# Reshaping a nanobody against a MutS-like domain

A lone tryptophan, set in a helix, marks one side of the binding site on this target, a DNA mismatch repair protein MutS-like N-terminal domain-containing protein from Bacteroidales. Nearby, a strand offers its backbone for pairing.

Target sequence: METNNQNQEKSLLESYNWMKSKHPDAVFLFRSGDSYEAYKGDAERIGHTLSIGVSKESVGDMGTIPVVSFPMADLDVNLPKLIRKGLRVAICDKR

Starting nanobody: QVQLVESGGGLVQAGGSLRLSCGASGTLVSLNDMGWYRQASGKQRELVASITSGGRIKYADSVKGRFTISRDNAKNTVYLQMNSLKPEDTAVYYCKASAWSGRVLRIYWGQGTQVTVSS

This is the structural model for those sequences.
Amino acid sequence: METNNQNQEKSLLESYNWMKSKHPDAVFLFRSGDSYEAYKGDAERIGHTLSIGVSKESVGDMGTIPVVSFPMADLDVNLPKLIRKGLRVAICDKR
Amino acid sequence: QVQLVESGGGLVQAGGSLRLSCGASGTLVSLNDMGWYRQASGKQRELVASITSGGRIKYADSVKGRFTISRDNAKNTVYLQMNSLKPEDTAVYYCKASAWSGRVLRIYWGQGTQVTVSS
Repeated sequence: METNNQNQEKSLLESYNWMKSKHPDAVFLFRSGDSYEAYKGDAERIGHTLSIGVSKESVGDMGTIPVVSFPMADLDVNLPKLIRKGLRVAICDKR
Repeated sequence: QVQLVESGGGLVQAGGSLRLSCGASGTLVSLNDMGWYRQASGKQRELVASITSGGRIKYADSVKGRFTISRDNAKNTVYLQMNSLKPEDTAVYYCKASAWSGRVLRIYWGQGTQVTVSS
């Protein structure tokens, strides 16, 4: 039985930190609906590389943080740009 | 798009055994690492066992000697044989798989299967 007291929101921060600890040399893209999102330092690196605006957004229990988002359909154009800049990229389901 | 589907969970008495399976569907890409993680209510997700495509295996200390991980690379399926189960093994068990293609890591998680060990 899962708890209902914002554990899904708290799980987002814990999940993000856990994945970063397992793959510290990668920037992370998380699938969110029809978009990919990146957070915190990953958002800044990805936004700079792709020349996409970095916004400050409230994201669950992560607080107000840098966010970059782009449509899922743009991955074919954006992913090669990230790779060409030497980034390692982890692509995750949003769970 | 790859989806991981776990099966084999359930309720079992302490001392009993269960076999978990996790199959990947819809993939044309060989998976590099596969493994099992678990999360007990109110706790952080922890590694239970992992196995690389090259056969390197790692176990959490709490399950060594009781759990055995194996994989069938042709079917992209990973198994966890859990023997001598204890109430402390009660958790949701998640299958994880990952694959590198060049500099891109794709990470897949299953939906989880509940394992409950009664005293």

Residues are numbered sequentially along each chain, not by an antibody scheme. All structures and effects on binding here are computed, so they are presumably sensible estimates but not measurements.

Initially, the binder's framework residue Y37 rests against that tryptophan, W18. In the binder's CDR3 loop, R103, L105 and I107 pair through their backbones with target V89 and I91, while V104 meets a hydrophobic patch of target L79, I83 and I91. Each variant is compared with the working design, the best so far. Mutations always refer to the binder.

## 1. L28S

L28S is expected to enhance affinity greatly and is kept. Neither side chain at this CDR1 position holds a contact with the target. Elsewhere, binder Y94 gains a hydrogen bond to target K10, and binder R106 loses its packing against target I91. The benefit is presumably indirect.

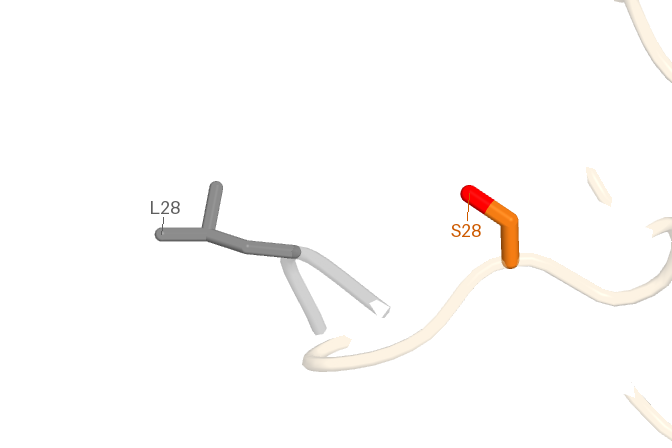
L28S, with the old binder laid onto the new pose, the old side chain gray and the new orange; target residues, blue in close-ups, are too distant to appear. These views use one predicted model apiece and draw its polar contacts as dashes; a bond that most other predictions lack is treated as absent in the text.

## 2. L105A

With L105A, predicted binding is much weaker. Leucine lies against target H23 and A90; alanine keeps A90 and the backbone pairing but loses H23, and the pose shifts. A methyl group is probably too short to fill this space.

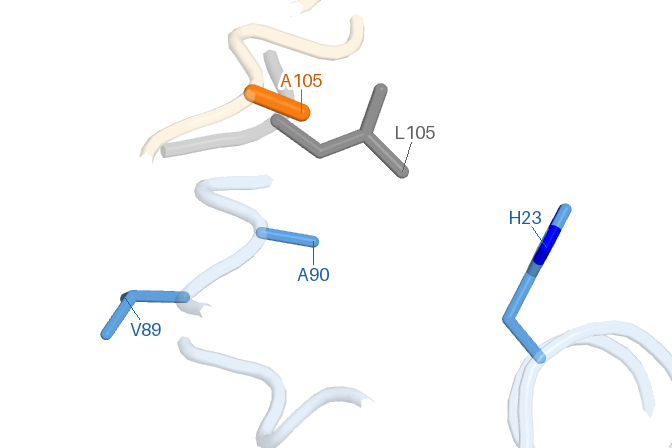
L105A beside target H23, V89 and A90.

## 3. A99S

A99S ranks higher and joins the working design. This CDR3 position makes no lasting target contact before or after, but hydrogen bonds appear from binder Q39 to target E14 and from binder Q111 to target R95. Serine may subtly alter how the nanobody sits.

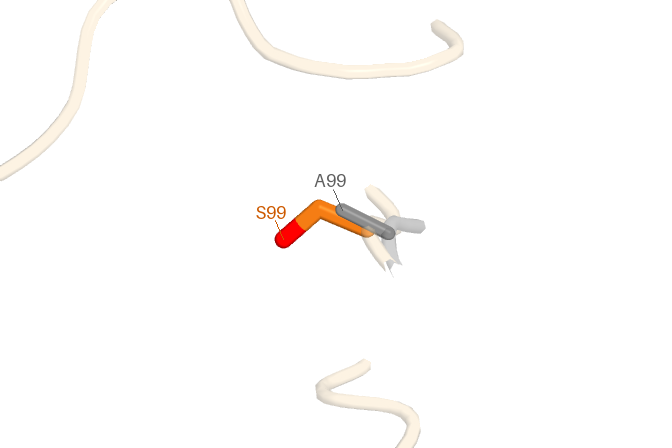
A99S, with no target residue near enough to draw.

## 4. S30T

S30T is predicted to be harmless but no improvement, and is set aside. Neither serine nor threonine engages the target from this CDR1 position. The hydrogen bond from binder Q111 to target R95 disappears, suggesting that it matters little.

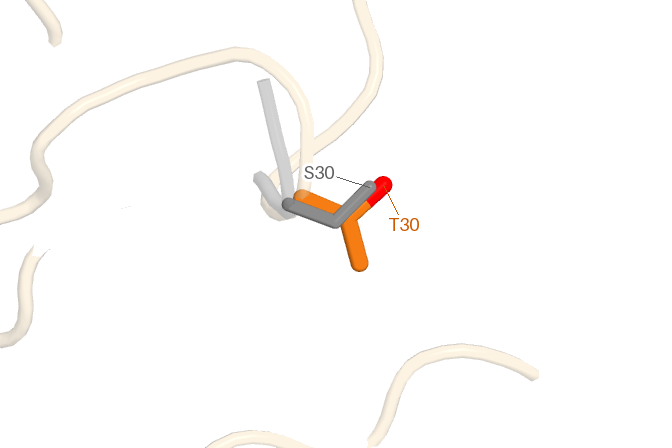
S30T, with no target residue close by.

## 5. L105Y

L105Y is computed to be highly unfavorable. Tyrosine retains leucine's contacts with target H23 and A90, yet binder Q39 loses its hydrogen bond to target E14, and binder R45 its packing against target W18. Accommodating the ring may disturb these framework contacts.

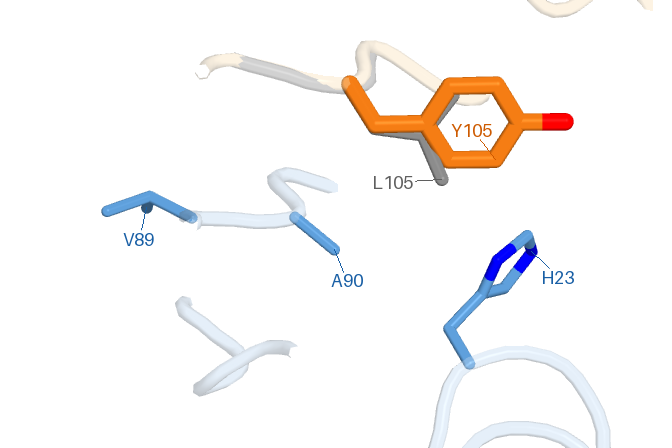
L105Y with target H23, V89 and A90.

## 6. Y108L

Y108L ranks far lower. The CDR3 tyrosine lies against target R31, whereas leucine meets target D93 in a shifted pose that loses the hydrogen bonds to target E14 and R95. An aromatic face probably suits arginine's flat, positively charged group better than an aliphatic chain does.

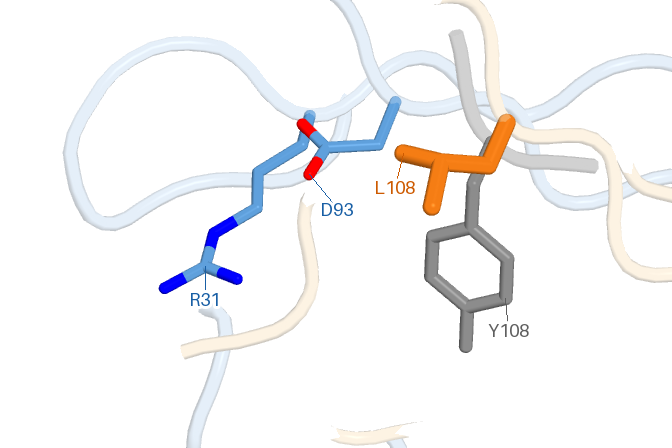
Y108L near target R31 and D93.

## 7. S30T/K96N/S98Q/Y108W

The combination S30T/K96N/S98Q/Y108W is predicted to be helpful, and all four mutations are carried forward. In CDR3, tryptophan takes over tyrosine's contact with target R31, and a glancing contact with target H23 passes from binder K96 to Q98. Binder T30 remains uninvolved. The broader ring may cover the arginine better, but no mutation can be credited individually.

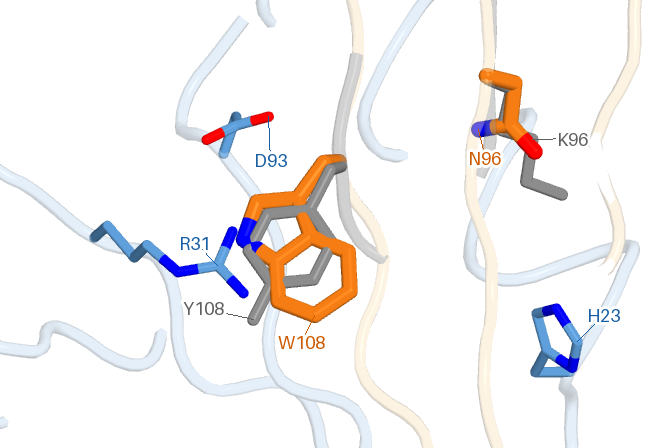
Y108W and K96N with target H23, R31 and D93.

## 8. I107W

I107W is expected to reduce affinity sharply. Isoleucine sits against target C92; tryptophan also reaches target W18, M19, K22, H23 and F28. However, the pose moves and binder W108 leaves target R31. The added contacts may reflect crowding more than a good fit.

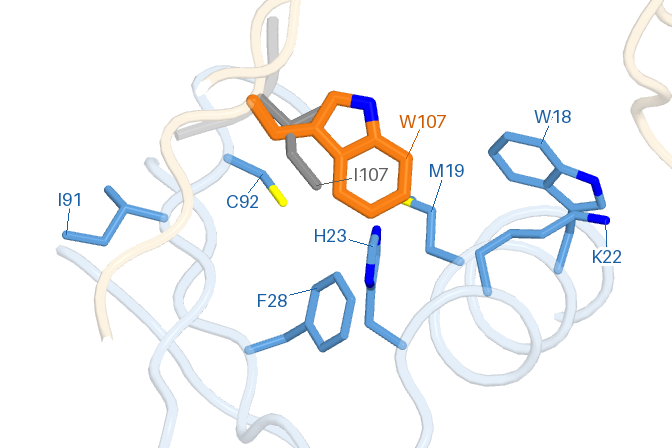
I107W among target W18, M19, K22, H23, F28 and C92.

## 9. R103N/L105W/R106P/I107L

Predicted binding is far weaker for R103N/L105W/R106P/I107L. The original segment pairs with target V89 and I91, but the mutated binder cannot be placed reliably. Proline may distort the strand, though its effect cannot be separated from the others.

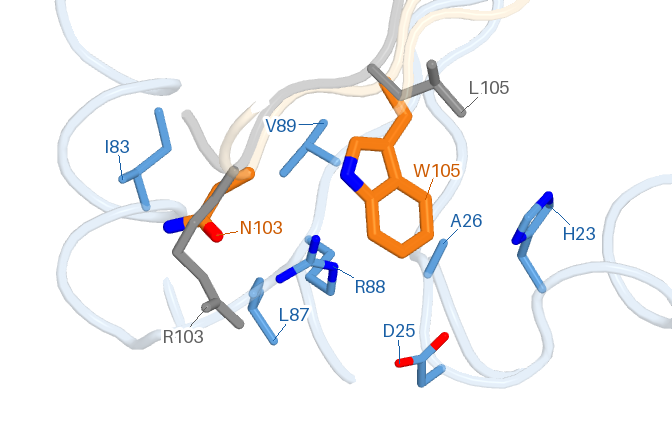
L105W and R103N near target H23, I83, R88 and V89.

## 10. Q98S

The reversion Q98S ranks about level, so the working design keeps glutamine. Serine gives up the faint contact with target H23, while binder W109 gains contact with target M19 and the backbone of binder G110 bonds to target R95. Glutamine therefore seems unnecessary for the gain in variant 7.

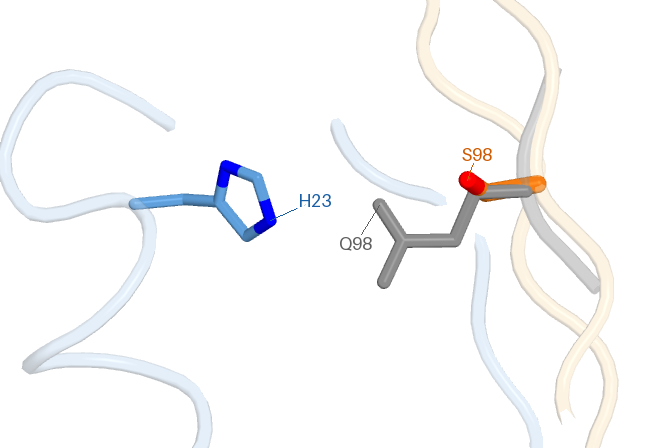
Q98S beside target H23.

## 11. Q98H/R103F/V104Y/W108R

Together, Q98H/R103F/V104Y/W108R are predicted to be very harmful. No dependable arrangement of the complex emerges, so the new contacts are unknown. Tyrosine might overfill valine's hydrophobic patch, and arginine at binder position 108 might repel target R31, but neither cause is isolated.

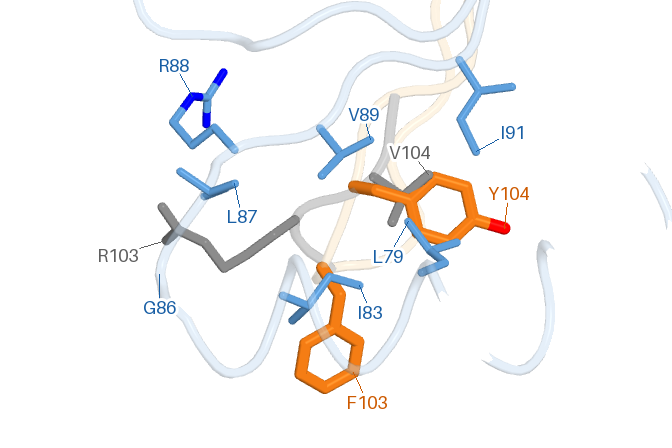
V104Y and R103F with target L79, I83, R88 and I91.

## 12. L105E

L105E is computed to be unfavorable. Glutamate preserves the backbone pairing and hydrogen-bonds to target H23, but loses leucine's packing against that residue and target A90. The polar bond seems to repay only part of the lost nonpolar contact.

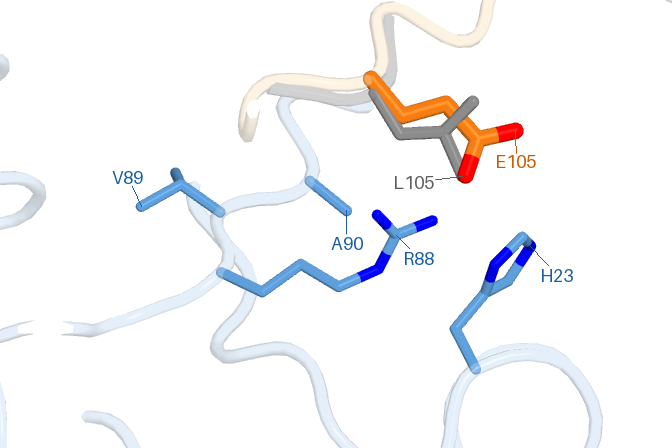
L105E with target H23, R88, V89 and A90.

## 13. V104P

A large drop in affinity is expected from V104P. Valine nestles against target L79, I83 and I91; with proline, the binder's placement becomes uncertain. Proline restricts the backbone and lacks an amide hydrogen, so it probably disrupts the strand pairing on either side.

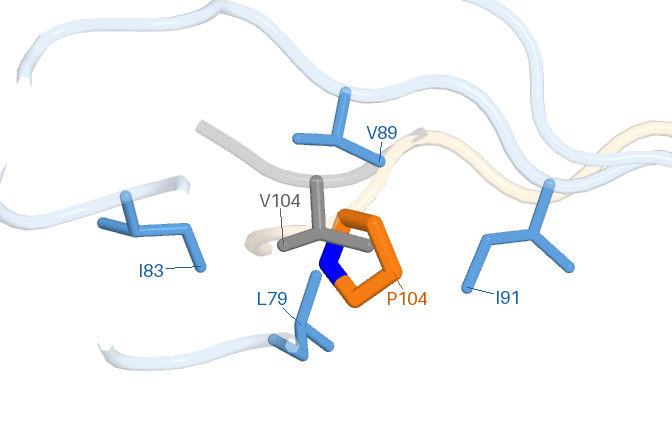
V104P near target L79, I83, V89 and I91.

## 14. R103Y/L105I/R106Y/I107D

R103Y/L105I/R106Y/I107D ranks far below the working design. With the strand-pairing segment rewritten, the complex cannot be modelled with confidence. Placing aspartate's charge where isoleucine met target C92 could be costly, although any of the mutations may contribute.

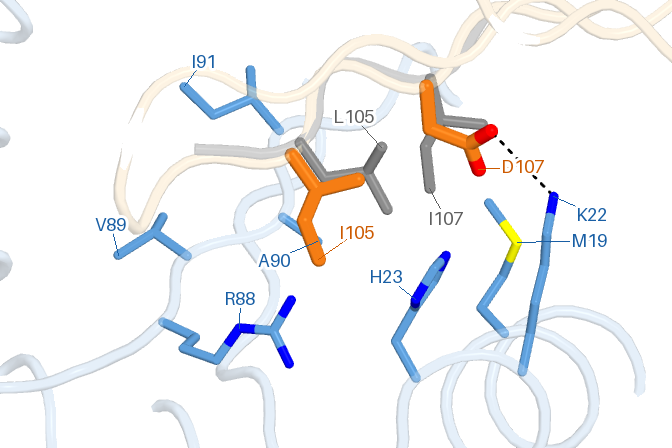
L105I and I107D near target M19, H23, A90 and I91.

## 15. R103F

R103F alone gives weaker predicted binding. Phenylalanine keeps the contact with target I83 and the backbone bond to target V89. It loses arginine's packing against target R88 and hydrogen bonds to the backbone of target G86 and L87. That loop apparently favors a side chain able to donate hydrogen bonds.

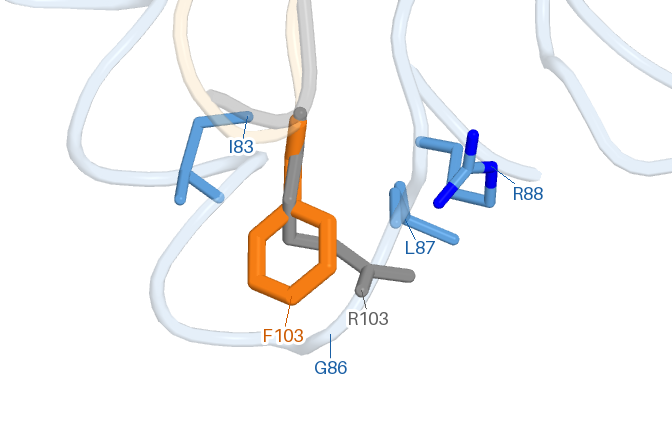
R103F beside target I83, G86, L87 and R88.

## 16. I107Y

I107Y is predicted to be strongly harmful. Isoleucine contacts target C92 and bonds through its backbone to target R31 and I91, whereas tyrosine leaves the binder without a trustworthy placement. Taken with I107W, this suggests that large rings fit poorly here.

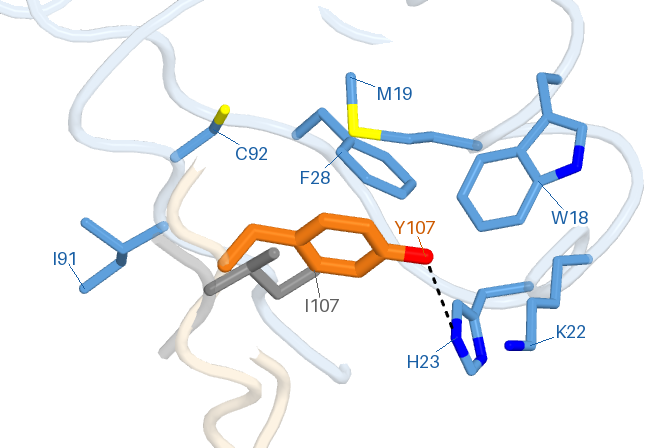
I107Y among target W18, M19, H23, F28 and C92.

## 17. L105M

L105M ranks much lower. Methionine retains leucine's partners, so local contacts do not explain the result. Farther along, binder R106 gains a salt bridge to target D93, but binder I107 and W108 lose target R31, and binder W109 loses its backbone bond to target D93. Leucine's branched shape may seat the whole segment better.

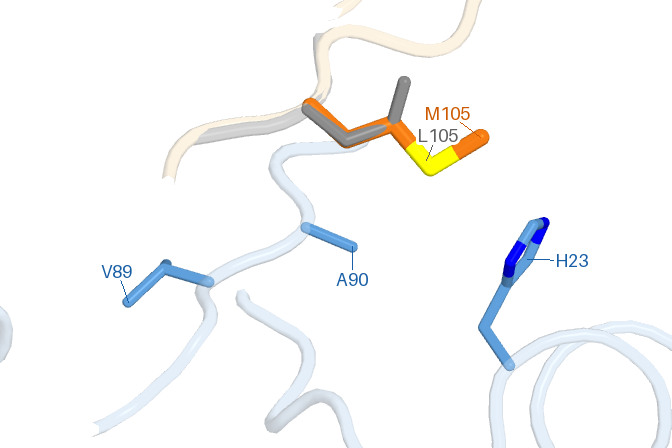
L105M beside target H23, V89 and A90.

## What this target wants from a binder

The best design is variant 7, which carries L28S/S30T/K96N/S98Q/A99S/Y108W. It ranks far above the start, and its interface is predicted with confidence.

Final sequence: QVQLVESGGGLVQAGGSLRLSCGASGTSVTLNDMGWYRQASGKQRELVASITSGGRIKYADSVKGRFTISRDNAKNTVYLQMNSLKPEDTAVYYCNAQSWSGRVLRIWWGQGTQVTVSS

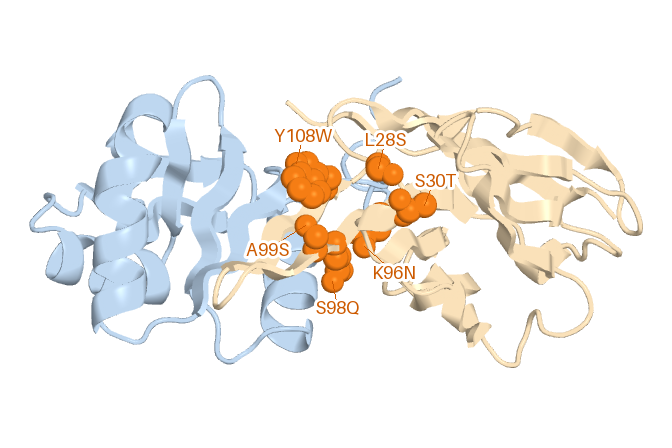
The final complex, with the target pale blue, the binder pale orange and side chains that differ from the start as orange spheres.

The predictions favor a CDR3 strand paired with target V89 and I91. Along it, they favor arginine at binder position 103 for the backbone of target G86 and L87, valine at 104 for the hydrophobic patch, leucine at 105 for target H23 and A90, isoleucine at 107 for target C92, and an aromatic ring at 108 for target R31.

Around this core, binder W100 meets target R88, framework Y37, R45 and W109 surround target W18, and binder Q39 bonds to target E14, although no variant tests these positions. Serines at binder positions 28 and 99 are favored without direct contact.

The predictions disfavor proline within the binder's paired strand, large rings at 107, phenylalanine at 103, leucine at 108 and every tested replacement of L105. Side chains that preserve the fit of the whole strand appear more valuable than those that simply add contacts.